Engineer: This site on a bacterial YdhG-like domain-containing protein mixes aromatic side chains with charged, glycine-bearing loops. How can a 68-residue minibinder cover the greasy parts while satisfying the polar ones?

The target: MALSALDDKSKVPDVKELKRVLGRSHEHWESLITFLKSEYEPLDQMWNFGGKNWGWSLRLKQKKRTVLYMTPCEGNILVGFVLGEKAVKAAHESALPKSVLTVIDKAKKYAEGRGVRIEVGNKKDCEVVKKLAAIKMNN

The starting binder: GPSVREAVMEVMFLVANGIPPSRAFLRRYGVTLEEFREMKAIVEEADSLAEAARKLEELLRRVRRRNQ

Structure prediction before any mutation:
Amino acid sequence: MALSALDDKSKVPDVKELKRVLGRSHEHWESLITFLKSEYEPLDQMWNFGGKNWGWSLRLKQKKRTVLYMTPCEGNILVGFVLGEKAVKAAHESALPKSVLTVIDKAKKYAEGRGVRIEVGNKKDCEVVKKLAAIKMNN
Amino acid sequence: GPSVREAVMEVMFLVANGIPPSRAFLRRYGVTLEEFREMKAIVEEADSLAEAARKLEELLRRVRRRNQ
């Protein structure tokens, strides 16, 4: 079973399928997209198929810099960040929930950065994502 | 030297997130960009992460022997 609810390589995701799999969480998806488009203009949206085990996720970039990834799951959103060590330090100096800081601290360090995933099911989670986006992009 | 299992984990991370491999990754594991593309295809087509890991390990061990 793929991480993403959209797991057919032959079908690049569209709005109809996205609404179907996200259900009520689609409002959070749209809210985040609207915010990111306004904040990080020009914003490129690129669907990436990670294989049969991960499925489709949306990569959001401002020019050459990835802001974040959004993976549509059944009724939920998984938001991913790849954080460099400057961003990790900045995260500890901000008002993020301790649970989020713990996830960051436990993440494996790769040459490309630390992969961190945040579950989004409500507005509070959306605010955490917005803060992390700012931390990533300012560091 | 760098472990094959660490390389497999990093390949999985890169492919899952659509991240191009860094120069540091390629140098550390002695992997060419073409070989990374082969590894990416392996991960994308595998029916399970265990199958992907096994196939990546086979490829990476071959690369390691070549580089010794």
């Amino acid at each position: 079973m793929a991480l993403s609810a959209l797991d057919d390589k032959s079908k690049v995701p569209d709005v109809k399928e996205l609404k179907r799999v996200l259900g009520r969480s689609h409002e959070h998806w749209e809210s985040l997209i609207t915010f990111l488009k306004s904040e990080y203009e020009p914003l490129d949206q690129m669907w990436n198929f990670g294989g049969k085990n991960w499925g489709w996720s949306l990569r959001l970039k401002q020019k050459k810099r990835t802001v974040l990834y959004m993976t549509p799951c059944e009724g939920n959103i998984l938001v991913g960040f790849v954080l460099g060590e400057k961003a990790v330090k900045a995260a500890h100096e901000s008002a993020l929930p301790k649970s989020v800081l713990t996830v960051i601290d436990k993440a494996k360090k790769y040459a490309e950065g630390r992969g961190v995933r945040i579950e989004v099911g409500n507005k509070k989670d959306c605010e955490v994502v917005k803060k992390l986006a700012a931390i990533k992009m300012n560091n | 030297g760098p472990s094959v299992r660490e390389a497999v984990m990093e390949v999985m991370f890169l492919v899952a997130n659509g991240i191009p491999p860094s120069r540091a990754f390629l140098r550390r594991y002695g992997v060419t960009l073409e070989e990374f593309r082969e590894m990416k295809a392996i991960v994308e087509e595998a029916d399970s992460l265990a199958e992907a890991a096994r196939k990546l390990e086979e490829l990476l061990r071959r690369v390691r022997r070549r580089n010794q």

Analyst: Every structure and binding effect here comes from a model, and nothing has been assayed.

Engineer: Binder Glu10 touches target Tyr110 and hydrogen-bonds to Ala111's backbone, near Glu112. Binder Ala24 grazes target Ala111, and binder Glu44 meets target Gly51 and Lys52. Does p.Glu10Asn/p.Ala24Glu/p.Glu44Leu undermine that?

Analyst: No, it builds on it in the predictions and becomes the current lead. Asn10 keeps the old contacts and hydrogen-bonds to target Glu112, plausibly relieving repulsion between acids. Glu24 rests against target Ala111 and Leu44 against target Gly50. The three share the credit.

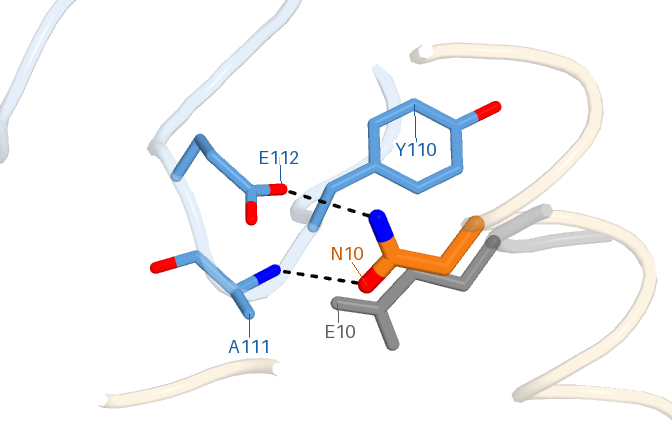
Close-up of p.Glu10Asn with target Tyr110, Ala111 and Glu112: old side chain gray, new orange, target residues blue. Only one of the repeated predictions is pictured each time, with dashes for its possible hydrogen bonds; a bond that most other predictions lack is treated as absent in the text.

Engineer: Binder Phe25, beside Glu24, skims target Ala111 and Glu112. Could p.Glu24Val/p.Phe25Tyr/p.Leu44Val tighten the hold?

Analyst: No, a far looser hold is predicted. The binder cannot be placed reliably, so no contacts explain why.

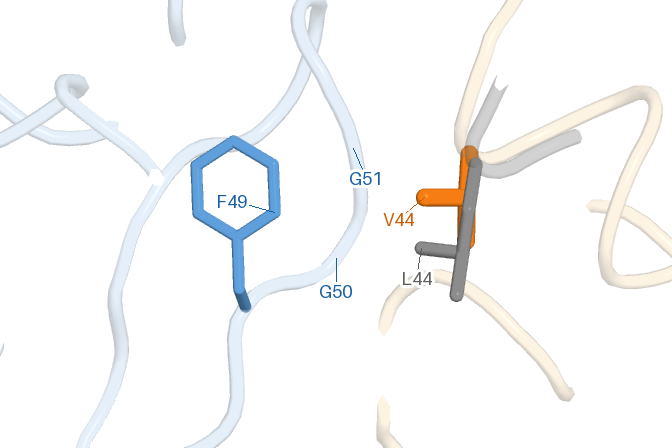
p.Leu44Val beside target Phe49, Gly50 and Gly51.

Engineer: Binder Met9 only brushes target Tyr110. Claim: p.Met9Glu beats the current lead. Agree or disagree?

Analyst: Disagree; predicted binding is worse. Glu9 forms a salt bridge with target Lys108, but binder Asn10 and Arg28 lose target Ala111, and binder Ile19 trades target Tyr69 for Glu112. Those losses may outweigh the ion pair.

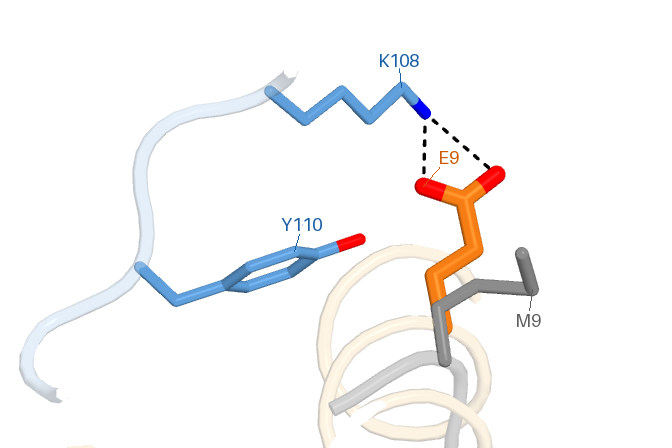
p.Met9Glu with target Lys108 and Tyr110.

Engineer: Binder Met12, Asn17 and Pro20 lie against target Trp54, Tyr69 and Arg59, respectively. Better or worse after p.Met12Trp/p.Asn17Ser/p.Pro20Gln?

Analyst: Far worse, the model suggests, with no trustworthy arrangement of the complex. Three contact points change together, so the cause stays open.

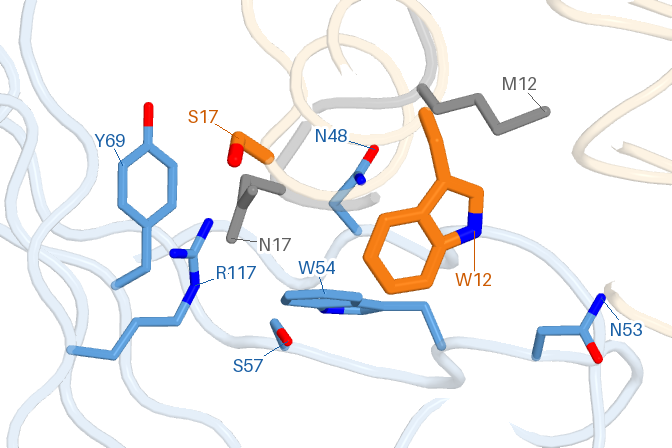
p.Met12Trp/p.Asn17Ser among target residues including Trp54 and Tyr69.

Engineer: Binder Phe13 spans target Val82, Tyr110 and Gly115. Binder Val15 grazes target Asn48 and Gly50, and binder Pro21 skims target Glu112. Does p.Phe13Ile/p.Val15Thr/p.Pro21Tyr bind more tightly?

Analyst: No; computed binding is much weaker, and the binder's position is uncertain. Losing the broad ring is one suspect.

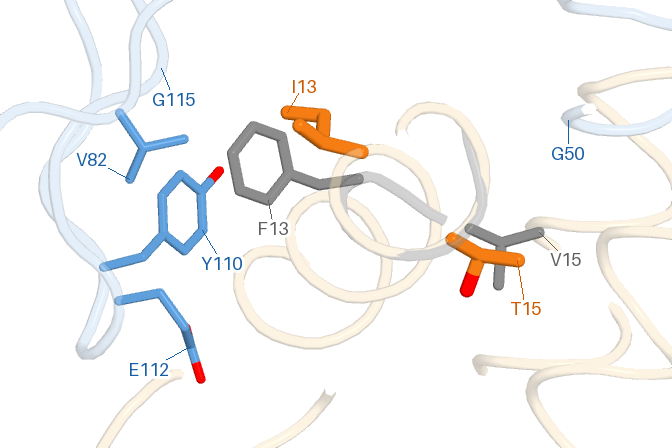
p.Phe13Ile/p.Val15Thr near target Gly50, Val82, Tyr110, Glu112 and Gly115.

Engineer: Evaluate p.Met9Glu/p.Leu26Phe/p.Glu58Ala. Binder Met9 still brushes target Tyr110, while binder Leu26 and Glu58 have no lasting target contact.

Analyst: Predicted affinity increases, making this the current lead. Glu9 again pairs with target Lys108, now without the earlier losses. Phe26 and Ala58 stay off the interface. Since p.Met9Glu alone fared worse, one or both probably help, perhaps by steadying the binder's helices.

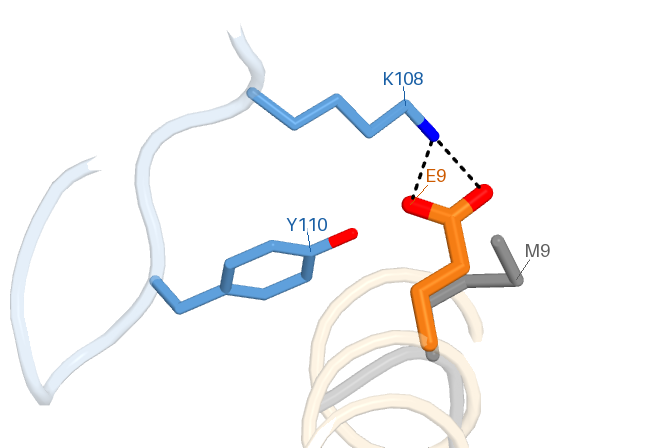
p.Met9Glu beside target Lys108 and Tyr110.

Engineer: Binder Asn10 bonds to target Ala111 and Glu112, binder Ala16 touches target Trp54, and binder Asp47 pairs with target Lys52. Does p.Asn10Tyr/p.Ala16Trp/p.Asp47His undermine the current lead?

Analyst: Yes, severely, in the prediction. Tyr10 keeps the Glu112 bond but loses the Ala111 bond, and His47 drops the salt bridge. Trp16 still meets target Trp54, yet binder Phe13 leaves target Gly115. The extra bulk may shift the fit.

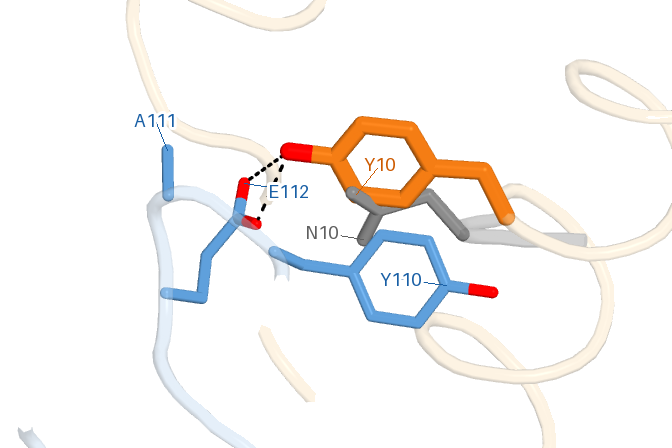
p.Asn10Tyr with target Tyr110, Ala111 and Glu112.

Engineer: Binder Ser22 hydrogen-bonds to target Glu112 through backbone and side chain. Binder Ser48 grazes target Asn53, and binder Leu49 covers Asn53 and Trp54. Could p.Ser22Gly/p.Ser48Gly/p.Leu49Met grip harder?

Analyst: No, the modelled grip is looser. Gly22 loses both bonds, Gly48 still just grazes, and Met49 keeps only target Asn53. Either loss could matter, as could floppier loops.

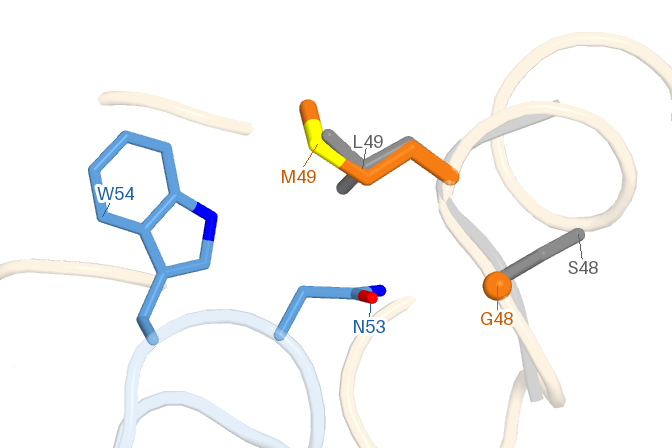
p.Ser48Gly/p.Leu49Met by target Asn53 and Trp54.

Engineer: Binder Arg28 leans on target Ala111. Claim: p.Arg28Gly improves binding. Agree?

Analyst: Disagree; it is predicted to bind far worse. Gly28 makes no persistent contact, and binder Asn10 loses its bond to target Ala111. Arginine's long side chain may brace the binder against that loop.

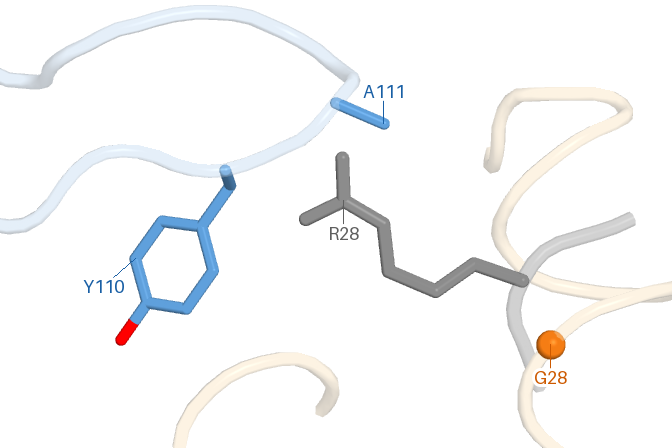
p.Arg28Gly near target Tyr110 and Ala111.

Engineer: With binder Phe13 on its three target partners, Arg28 on target Ala111 and Leu49 on target Asn53 and Trp54, is binding better or worse after p.Phe13Ala/p.Arg28Leu/p.Leu49Phe?

Analyst: Much worse, by the model's account. Phe49 preserves both contacts, but Ala13 retains only target Tyr110 and Leu28 falls out of contact, making those two the likelier causes.

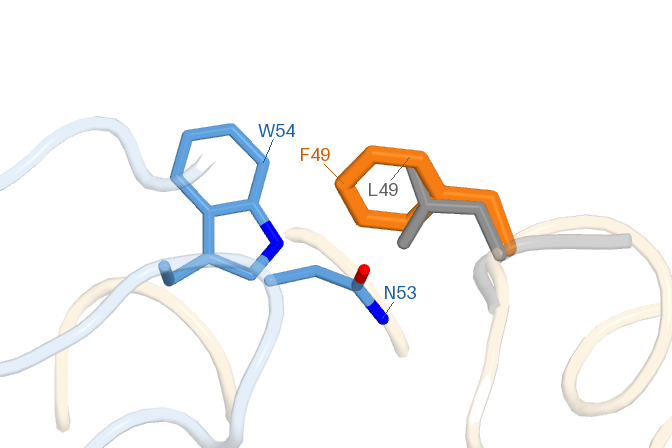
p.Leu49Phe with target Asn53 and Trp54.

Engineer: Does p.Phe13Ile alone, replacing the ring against target Val82, Tyr110 and Gly115, bind more tightly?

Analyst: No; expected binding is weaker. Ile13 reaches only Tyr110, and binder Gly18 loses its backbone bond to target Arg59. Being hydrophobic seems insufficient without the ring's reach.

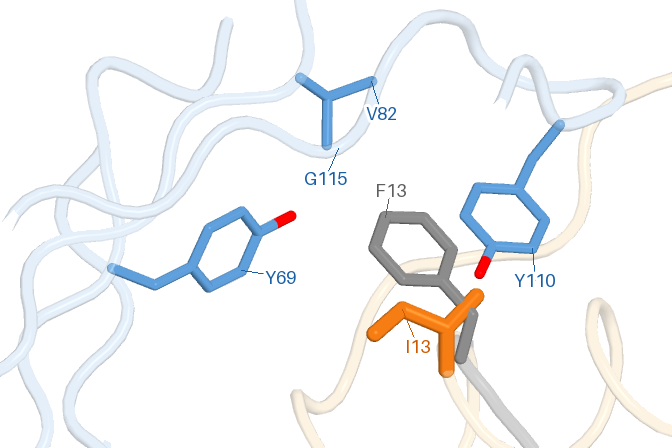
p.Phe13Ile amid target Tyr69, Val82, Tyr110 and Gly115.

Engineer: Evaluate p.Arg28Gln, again changing the binder arginine against target Ala111.

Analyst: Computed affinity falls sharply. Gln28 holds no regular contact, binder Asn10 loses both hydrogen bonds, and binder Ile19 leaves target Tyr69. Glycine, leucine and glutamine all lack arginine's length and charge, so either property could count.

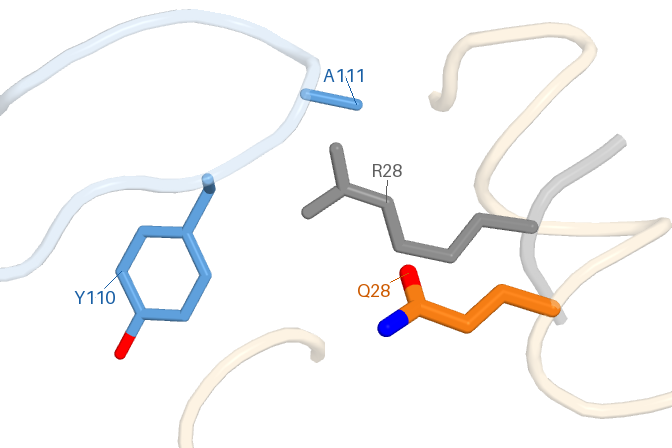
p.Arg28Gln beside target Tyr110 and Ala111.

Engineer: Binder Phe25 only skims target Ala111 and Glu112. Does p.Phe25Met undermine the interface?

Analyst: Yes, the predicted damage is large. Met25 brushes just Glu112, and binder Asn10 loses both hydrogen bonds, although binder Asn17 gains one to target Arg117. The ring may support its neighbors despite making little target contact itself.

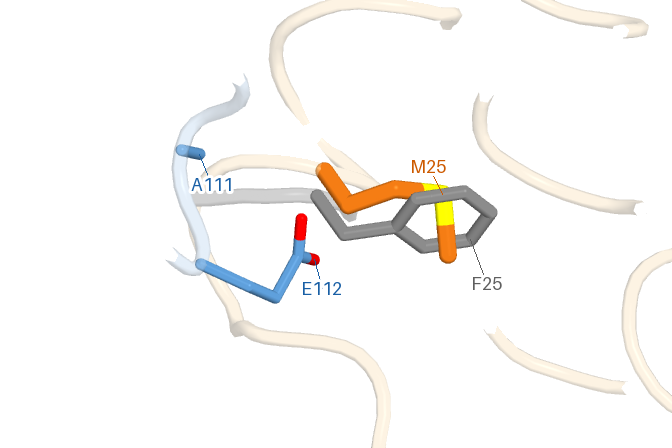
p.Phe25Met with target Ala111 and Glu112.

Engineer: Could p.Asn10His/p.Pro21Ser/p.Leu44Pro strengthen the hold? Binder Asn10 has its two bonds, Pro21 grazes target Glu112, and Leu44 touches target Gly50.

Analyst: No, it should loosen. His10 keeps the bond to target Glu112 but not Ala111, Ser21 still grazes, and Pro44 swaps Gly50 for a backbone bond to target Lys52. Binder Phe13 slips off target Val82 and Gly115, which may explain the decline.

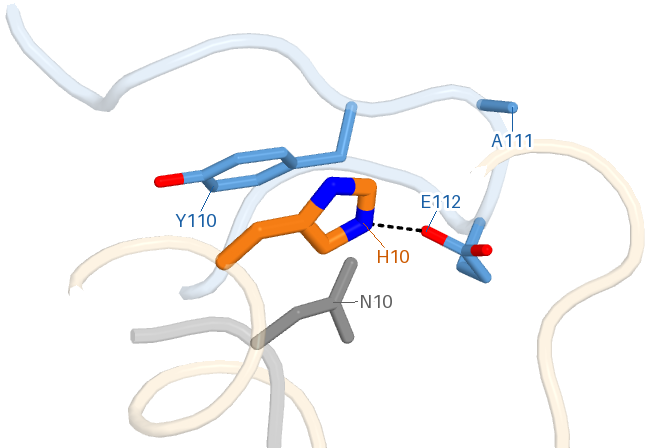
p.Asn10His near target Tyr110, Ala111 and Glu112.

Engineer: Binder Asn17 sits against target Tyr69. Claim: p.Asn17Leu binds better. Agree?

Analyst: Agree, as a prediction, and it becomes the current lead. Leu17 keeps that contact, though binder Gly18 loses its bond to target Arg59. A nonpolar side chain probably suits the aromatic ring better than an amide, which is costly to strip of water.

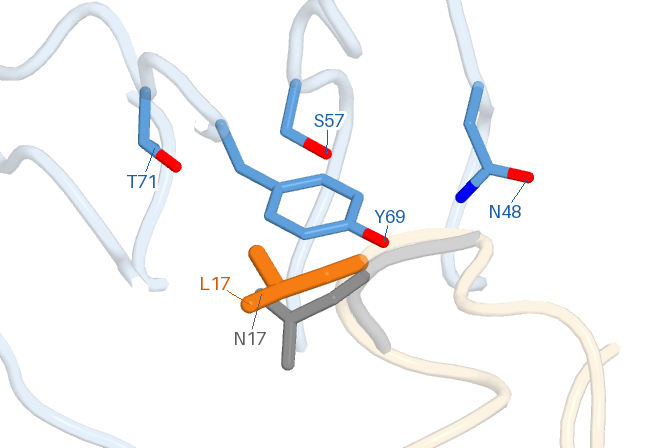
p.Asn17Leu among target Asn48, Ser57, Tyr69 and Thr71.

Engineer: Binder Asn10 and Phe13 retain their contacts around target Tyr110, and binder Ala46 brushes target Lys52 and Asn53. Better or worse after p.Asn10Ser/p.Phe13Val/p.Ala46Pro?

Analyst: Far worse, the predictions indicate. Ser10 and Val13 touch only target Tyr110, probably being too short for their other partners. Pro46 grazes target Lys52, and binder Asp47 loses its salt bridge there.

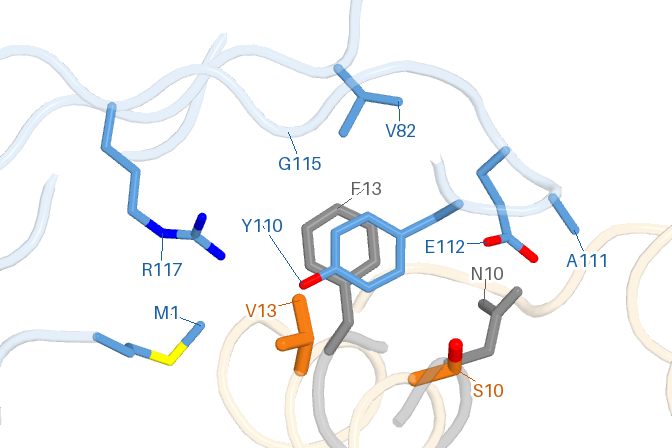
p.Asn10Ser/p.Phe13Val with target residues including Val82, Tyr110, Ala111, Glu112 and Gly115.

Engineer: Which design comes out best overall?

Analyst: The one carrying p.Met9Glu/p.Glu10Asn/p.Asn17Leu/p.Ala24Glu/p.Leu26Phe/p.Leu44Leu's position as leucine, that is p.Glu44Leu, together with p.Glu58Ala. It is predicted to bind far better than the start, with a confidently modelled interface.

Its sequence: GPSVREAVENVMFLVALGIPPSREFFRRYGVTLEEFREMKAIVLEADSLAEAARKLEALLRRVRRRNQ

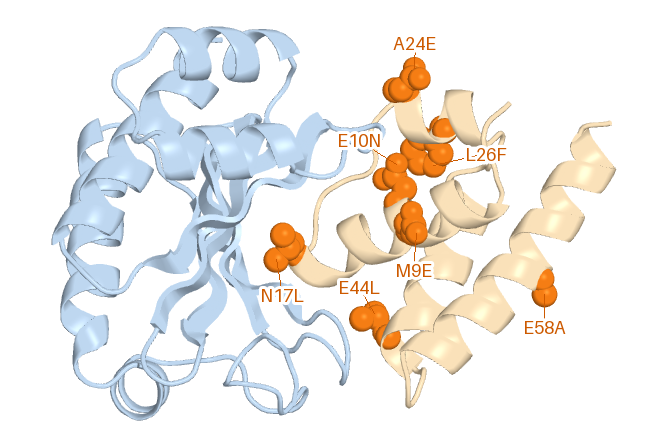
The final complex, target pale blue and binder pale orange, with side chains that differ from the start as orange spheres.

Engineer: So what does this target want?

Analyst: The predictions favor a broad ring at binder position 13, spanning target Val82, Tyr110 and Gly115, and leucine at 17 against target Tyr69. Around target Ala111 and Glu112, they favor binder Arg28, a supporting Phe25, and neutral hydrogen-bonding groups at Asn10 and Ser22.

The best design also surrounds target Trp54 with nonpolar binder Met12, Ala16, Val43 and Leu49, and pairs binder Asp47 with target Lys52. Evidence for these, and for positions 10 and 22, is less direct, since none was changed alone.

The predictions argue against shrinking Phe13, replacing Phe25 or Arg28, or buying a salt bridge at the expense of existing contacts.